The binder covers a largely hydrophobic patch on a 4Fe-4S dicluster domain-containing protein from a Syntrophomonadaceae bacterium. Helices of the target supply leucines and a valine, while neighboring loops offer a tryptophan, an aspartate and exposed backbone.

Target sequence: MKRIFVNAEACTGCGLCQLLCSVHKTGQWHPALARIKIKEMPELELNVPVLCLHCSNPPCEVYCVMNLIYKDPNTGYTLRREDKCIGCRACEIACPFSAAVMDPIREVVVNCDLCEGDPLCVSGCPEGALLYMEDSEAGERKRKAAVSLGAWRASRPRDGRGSL

Starting minibinder, 78 residues: QELEEMIEMFMKLKGKAGKRYDKLMKVLKLLLKLMKEMEEEAEEGDEGPEEIEEQLEEGRKLFKLLVRHMAAMIEADQ

Computed backbone of the complex, before any changes:
């Protein structure tokens, strides 16, 4: 399963990923419409890109009162029936990363869909802070980085599956 | 004006890179269109909102950053 991994140490906070996401997903340019958010952490001197990790046991699925969120059995990605969403935002609150986001125009909650395997935020990041790779490849890179530098740990969203 | 020239330069470079950058190019062109529409609305209103002009300046910075990055990726692929 390929996912987007974050190296926050490389992120400059420029916001290009948010621009690319909002324009590509909605045709409009606004950070609020992006499904990736830059979290500024000035106390750590970091900017952290936050997006859906497609968790294997997603809290968002559990807390959706309309039962609209599910795992695709073939890909393992978290999907939504957006057309039936009532905009209650329970899934956004339940997400430990707050990676589900309210679309303020459609008034539904959405999450990163990896641009169907071609994530523009990855290819468009000039600093290489976003990486699209298999979980197994990410694990090997993390082990190599731990020998050289532990910076990858600071950028990792919390999920129960991996150290990235 | 400057942004349009950057797109034309990138179009020439993209011809060598194939389809890899097609989605990014679509976003660049759409962003340029959106920025032109915002500029026209600000001029017609006599007093464009300060927020629109701040967003346009941000857009110009990010547009240039993206085009330079794409050009660097194309050169690295060669």
């Amino acid at each position: 399963m390929k996912r987007i991994f974050v190296n926050a140490e490389a992120c400059t906070g420029c916001g290009l990923c948010q621009l690319l996401c909002s324009v590509h997903k909605t045709g409009q340019w606004h950070p609020a419409l992006a499904r990736i958010k830059i979290k500024e952490m000035p106390e750590l001197e970091l900017n952290v890109p936050v997006l859906c990790l497609h968790c294997s046991n997603p809290p968002c699925e559990v807390y959706c009162v309309m039962n609209l969120i599910y795992k695709d059995p073939n890909t393992g990605y978290t999907l939504r029936r957006e057309d039936k969403c009532i905009g209650c935002r329970a899934c956004e609150i339940a997400c430990p990363f707050s990676a589900a986001v309210m679309d303020p125009i459609r008034e539904v909650v959405v999450n990163c869909d990896l641009c169907e395997g071609d994530p523009l935020c990855v290819s468009g990041c000039p600093e290489g802070a976003l990486l699209y790779m298999e979980d197994s490849e990410a694990g090997e890179r993390k082990r190599k980085a731990a020998v050289s530098l532990g910076a990858w740990r600071a950028s990792r969203p919390r999920d129960g599956r991996g150290s990235l | 004006q400057e942004l349009e020239e950057m797109i034309e330069m990138f179009m020439k470079l993209k011809g060598k890179a194939g389809k890899r950058y097609d989605k990014l190019m679509k976003v660049l062109k759409l962003l340029l269109k959106l920025m032109k529409e915002m500029e026209e609305e600000a001029e017609e209103g006599d007093e464009g909102p300060e927020e629109i002009e701040e967003q346009l300046e941000e857009g110009r910075k990010l547009f240039k950053l993206l085009v330079r990055h794409m050009a660097a990726m194309i050169e690295a692929d060669q």

The binder's second helix lies against target Leu19, Leu20, Val23 and Leu120, and its third reaches from target Trp29 across Leu16 to Pro126. Each candidate is built on the current lead, initially this starting design, and compared with it. All structures and binding effects here are computed and would need experiments to confirm them.

## Candidate 1: Lys23 and His69

The binder gets isoleucine in place of Lys23, which forms a salt bridge with target Asp118, and leucine in place of His69, which hydrogen-bonds to the backbone of target Ser123. The pair is predicted to diminish binding sharply. No reliable bound arrangement emerges, perhaps because neither new side chain can make those polar interactions.

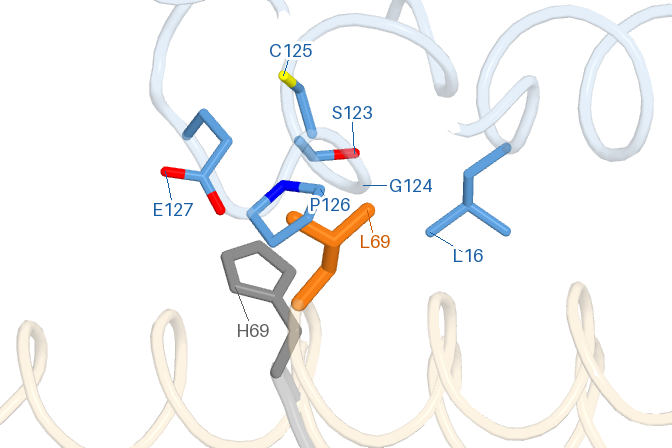
Leucine (orange) in place of His69 (gray), overlaid on the lead's pose near target Ser123 and Pro126 (blue). In every panel, a dashed line is a polar contact in that particular model; the description keeps to bonds found in a majority of the models.

## Candidate 2: Leu34 and Leu66

Next come phenylalanine in place of Leu34, which touches target Gln28, and glutamate in place of Leu66, which rests against target Leu16. This candidate is predicted to bind much worse. Its placement is uncertain, though burying a charge against leucine is a plausible cost.

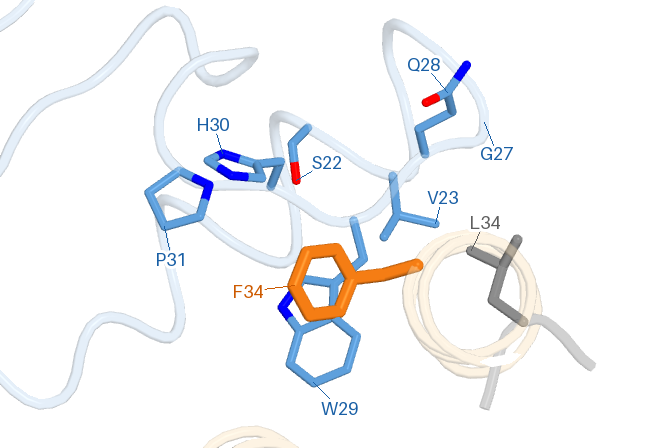
Phenylalanine in place of Leu34, overlaid on the lead's pose near target Gln28 and Trp29.

## Candidate 3: Gln55 and Leu66

Valine in place of Gln55 changes a residue hydrogen-bonded to the backbone of target Trp29, while tryptophan in place of Leu66 changes a neighbor of target Leu16. Together they are predicted to diminish binding greatly, leaving no convincing complex. The missing hydrogen bond, the bulky ring or both could contribute.

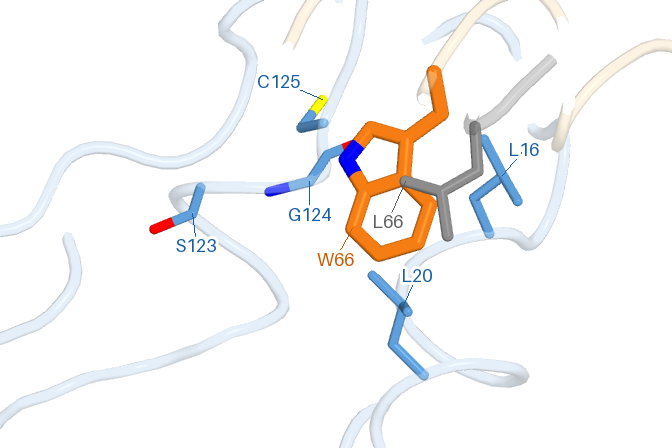
Tryptophan in place of Leu66, near target Leu16 and Leu20.

## Candidate 4: Leu24 and Gln55

This candidate has tyrosine in place of Leu24, which nestles among target Leu20, Leu120 and Ser123, and leucine in place of Gln55, beside target Trp29. It is predicted to bind far worse. With no dependable geometry to inspect, crowding by tyrosine is only a possibility.

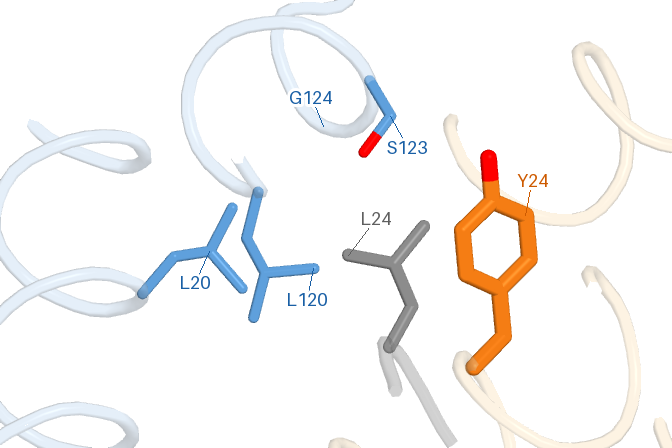
Tyrosine in place of Leu24, overlaid on the lead's pose near target Leu20 and Leu120.

## Candidate 5: Lys23 and Val27

The binder takes arginine in place of Lys23, the partner of target Asp118, and isoleucine in place of Val27, which contacts target Leu20, Val23 and His24. Predicted binding is essentially unchanged, so neither is kept.

Arginine preserves the salt bridge and adds hydrogen bonds to target His24 and the Asp118 backbone. Isoleucine keeps valine's contacts and also reaches target Leu120. Conserving charge and hydrophobic character probably explains the tolerance, but the extra contacts bring no evident gain.

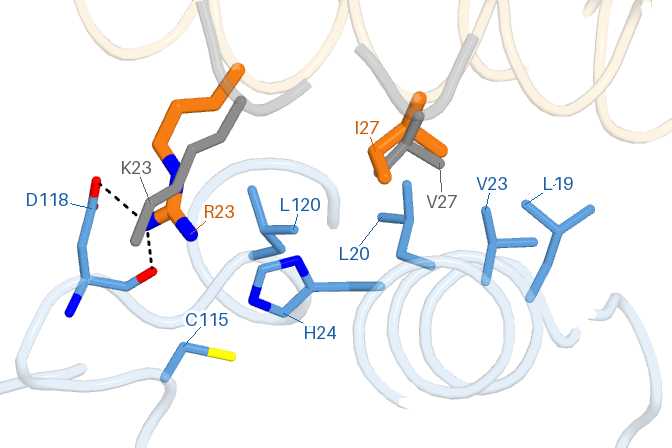
Arginine in place of Lys23 and isoleucine in place of Val27, near target His24, Asp118 and Leu120.

## Candidate 6: Lys23 and Val27

The same sites, facing target Asp118 and Val23, now carry leucine in place of Lys23 and serine in place of Val27. This version is predicted to bind much worse, with no clear docking position. Unlike the previous pair, it gives up both the positive charge and a hydrophobic side chain, which may explain the difference.

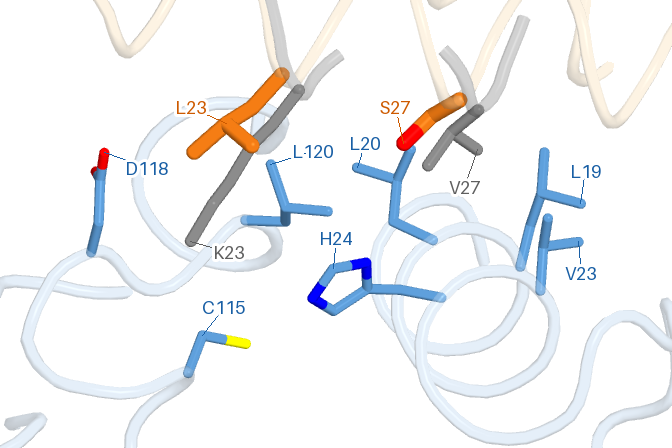
Leucine in place of Lys23 and serine in place of Val27, near target Val23 and Asp118.

## Candidate 7: Leu24 and Val27

Phenylalanine goes in place of both Leu24 and Val27, which share contact with target Leu20. The substitutions are predicted to diminish binding severely. The complex is poorly defined, possibly because two rigid rings a helical turn apart cannot fit here.

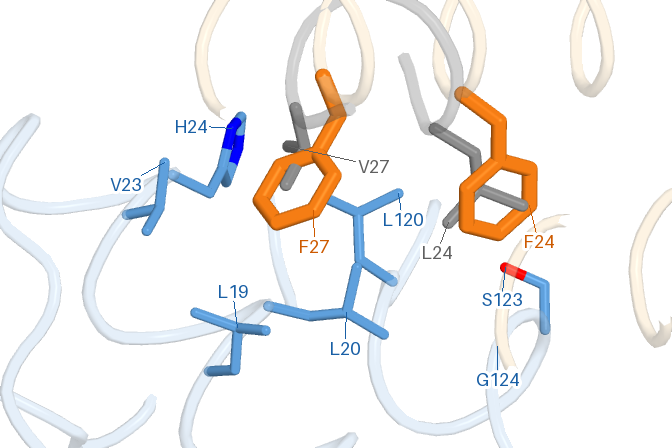
Phenylalanine in place of Leu24 and Val27, near target Leu20, Val23 and Leu120.

## Candidate 8: Leu31 and Met73

Here the binder has glutamate in place of Leu31, which lies against target Leu19 and Trp29, and tyrosine in place of Met73, which only grazes target Ser123. It is predicted to bind far worse and finds no settled position. A charge in that oily setting is a likely culprit, though tyrosine's effect cannot be separated.

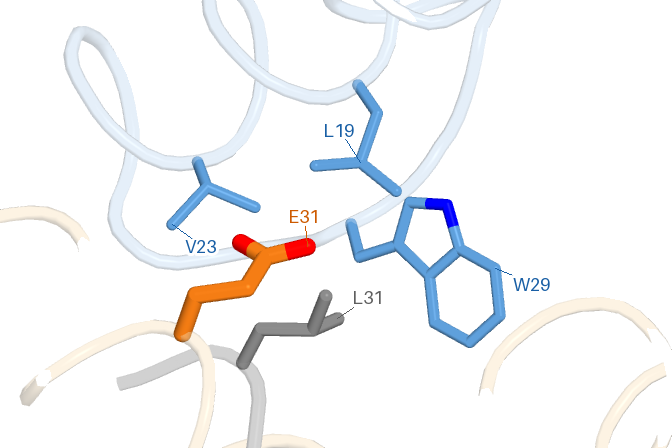
Glutamate in place of Leu31, overlaid on the lead's pose near target Leu19 and Trp29.

## Candidate 9: Leu62 and Leu66

Phenylalanine in place of Leu62 accompanies tyrosine in place of Leu66. Both leucines touch target Leu16, and the first also meets target Cys14 and Leu19. The pair is predicted to diminish binding substantially. No trustworthy complex results, suggesting that hydrophobic bulk alone cannot replace leucine's shape.

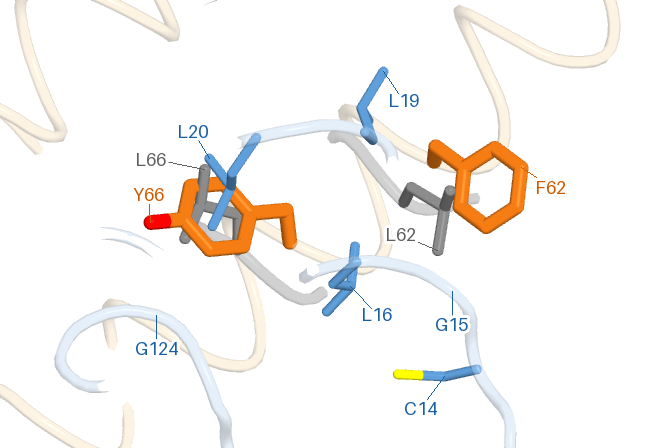
Phenylalanine in place of Leu62 and tyrosine in place of Leu66, near target Leu16 and Leu19.

## Candidate 10: Leu30 and Leu31

The binder receives tyrosine in place of Leu30, which touches target Val23 and Gly27, and methionine in place of Leu31, beside target Leu19 and Trp29. It is predicted to bind far better and becomes the current lead, carrying both substitutions forward.

Tyrosine keeps the old contacts and adds a hydrogen bond to the backbone of target Trp29, while methionine retains target Leu19. Binder Leu34 shifts from target Gln28 to Trp29, which binder Leu62 now also touches, and binder Gln55 loses its hydrogen bond. Tyrosine's hydroxyl and methionine's flexible, uncharged chain may together suit this loop better, but neither can be credited alone.

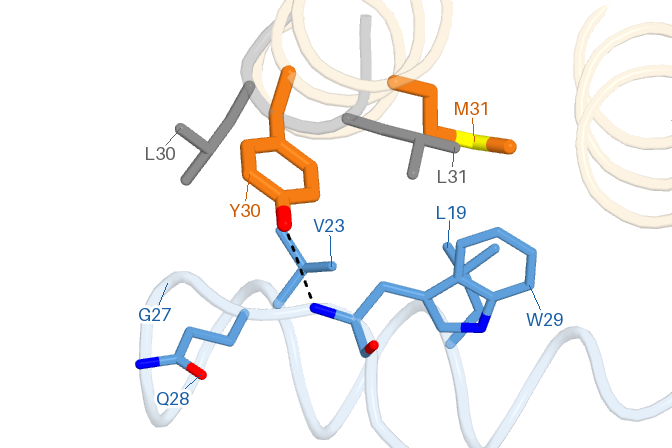
Tyrosine in place of Leu30 and methionine in place of Leu31, near target Leu19, Val23 and Trp29.

## Candidate 11: Lys23 and Leu24

The new lead gets methionine in place of Lys23, still paired with target Asp118, and tyrosine in place of Leu24, against target Leu20 and Leu120. These changes are predicted to diminish binding steeply. The binder's position becomes unclear, plausibly through loss of the salt bridge, crowding or both.

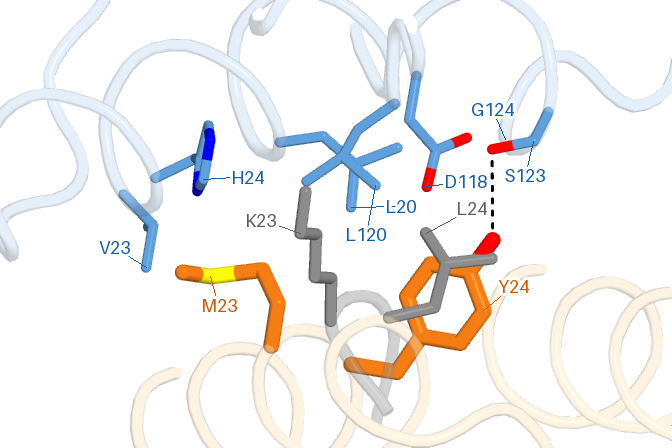
Methionine in place of Lys23 and tyrosine in place of Leu24, near target Asp118 and Leu120.

## Candidate 12: Leu24 and Val27

This candidate combines phenylalanine in place of Leu24, which contacts target Leu20 and Leu120, with isoleucine in place of Val27, which contacts target Leu20 and Val23. It is predicted to bind much worse.

Those contacts survive, and phenylalanine adds target Ser123 and Gly124. Binder Arg20 also gains target Ser123, while binder His69 loses target Cys125. The contacts do not explain so large a drop. Isoleucine's earlier tolerance casts suspicion on phenylalanine, although the background differed.

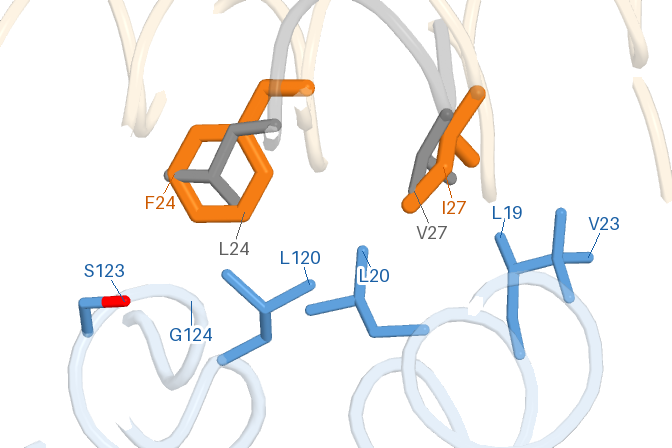
Phenylalanine in place of Leu24 and isoleucine in place of Val27, near target Leu20 and Ser123.

## Candidate 13: Gly59 and His69

Phenylalanine in place of Gly59, which just brushes target Trp29, joins leucine in place of His69, which lies along target Ser123 to Pro126. The combination is predicted to diminish binding greatly, with no credible docking. Leucine cannot make histidine's hydrogen bond, and the ring may need space that glycine did not.

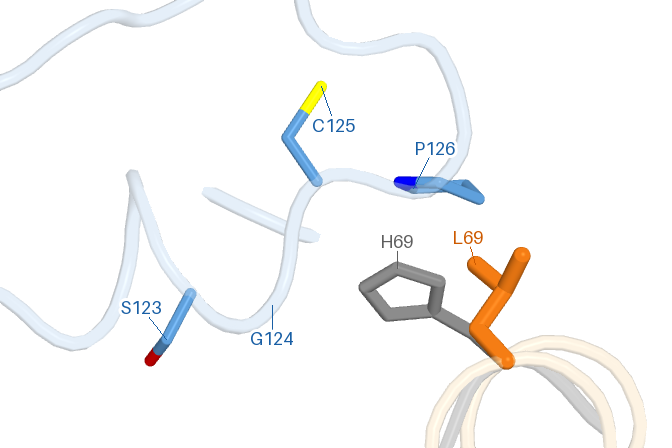
Leucine in place of His69, overlaid on the lead's pose near target Ser123 to Pro126.

## Candidate 14: Leu24 and Leu66

The substitutions are methionine in place of Leu24, beside target Leu20 and Leu120, and phenylalanine in place of Leu66, beside target Leu16. The result is predicted to bind far worse and cannot be placed reliably. Both replacements are hydrophobic, so shape is the likelier problem.

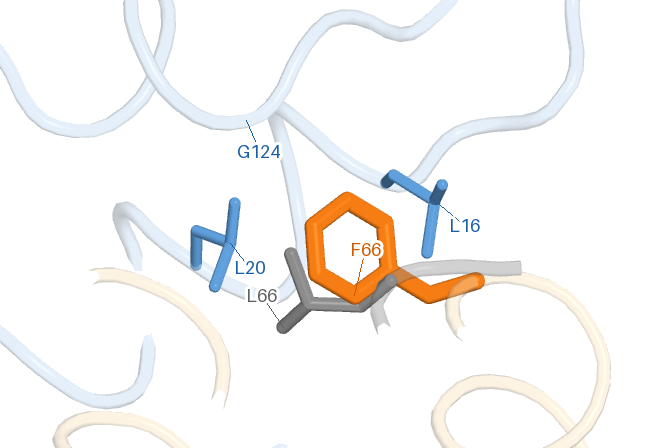
Phenylalanine in place of Leu66, near target Leu16 and Leu20.

## Candidate 15: Leu24 and Leu62

Arginine in place of Leu24, next to target Leu20 and Leu120, comes with valine in place of Leu62, which meets target Leu16, Leu19 and Trp29. They are predicted to diminish binding drastically, leaving the geometry unresolved. Arginine may bury a charge, and valine may be too short to fill leucine's space.

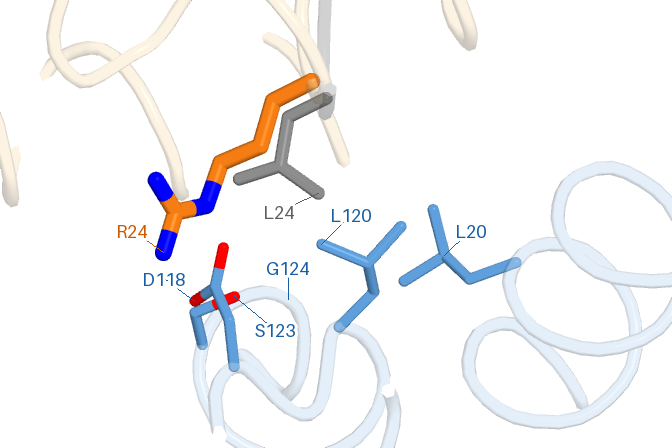
Arginine in place of Leu24, overlaid on the lead's pose near target Leu20, Asp118 and Leu120.

## Candidate 16: Gln55 and Lys61

The binder has histidine in place of Gln55, now only skimming target Trp29, and arginine in place of Lys61, which has no consistent target partner. This candidate is predicted to bind better, and both substitutions are kept.

Histidine lies against target Trp29 and hydrogen-bonds to its backbone, while arginine bonds to the backbone of target Cys14. Binder Leu34 returns from target Trp29 to Gln28, binder Met38 regains target Trp29, and binder Leu62 adds target Gly15. The new hydrogen bonds plausibly help, though their separate contributions are unknown.

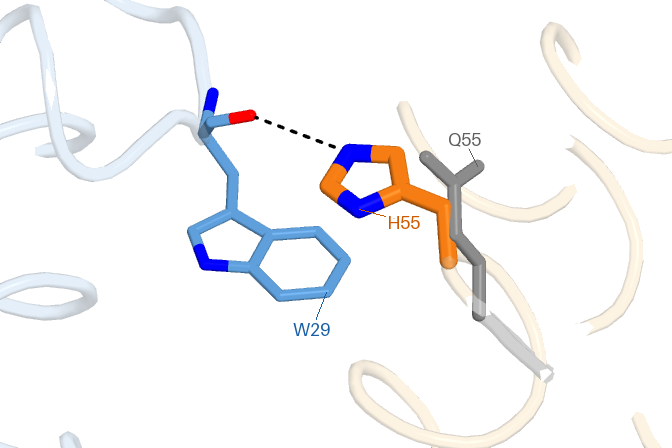
Histidine in place of Gln55, beside target Trp29.

## What the predictions favor

The best design is candidate 16, carrying Tyr30, Met31, His55 and Arg61. It has a confidently modelled interface and is predicted to bind far better than the start.

Final sequence: QELEEMIEMFMKLKGKAGKRYDKLMKVLKYMLKLMKEMEEEAEEGDEGPEEIEEHLEEGRRLFKLLVRHMAAMIEADQ

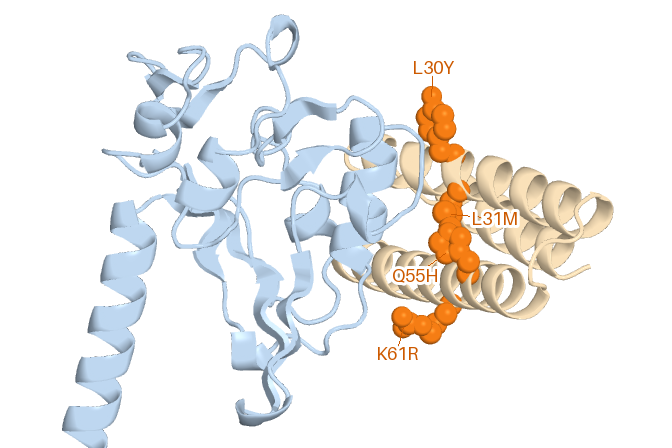
The final complex, with the target pale blue, the binder pale orange and side chains that differ from the start as orange spheres.

Because substitutions came in pairs, preferences at single positions are inferences. The predictions favor a center of modest hydrophobic side chains: binder Leu24 and Val27 against target Leu20, Met31 against target Leu19, and Leu62, Leu65 and Leu66 around target Leu16.

Around that center, they favor a positive residue at binder position 23 for target Asp118, and side chains that hydrogen-bond to the target's backbone: His55 to Trp29, Arg61 to Cys14 and His69 to Ser123. Binder Tyr30 shows that a ring can fit beside target Val23, although its hydrogen bond is absent from the final model.

The predictions argue against aromatic rings at binder positions 24, 27, 62 and 66, charges at 24, 31 and 66, and purely hydrophobic replacements at 23, 55 and 69. They favor keeping the center snug and seeking backbone hydrogen bonds along its rim.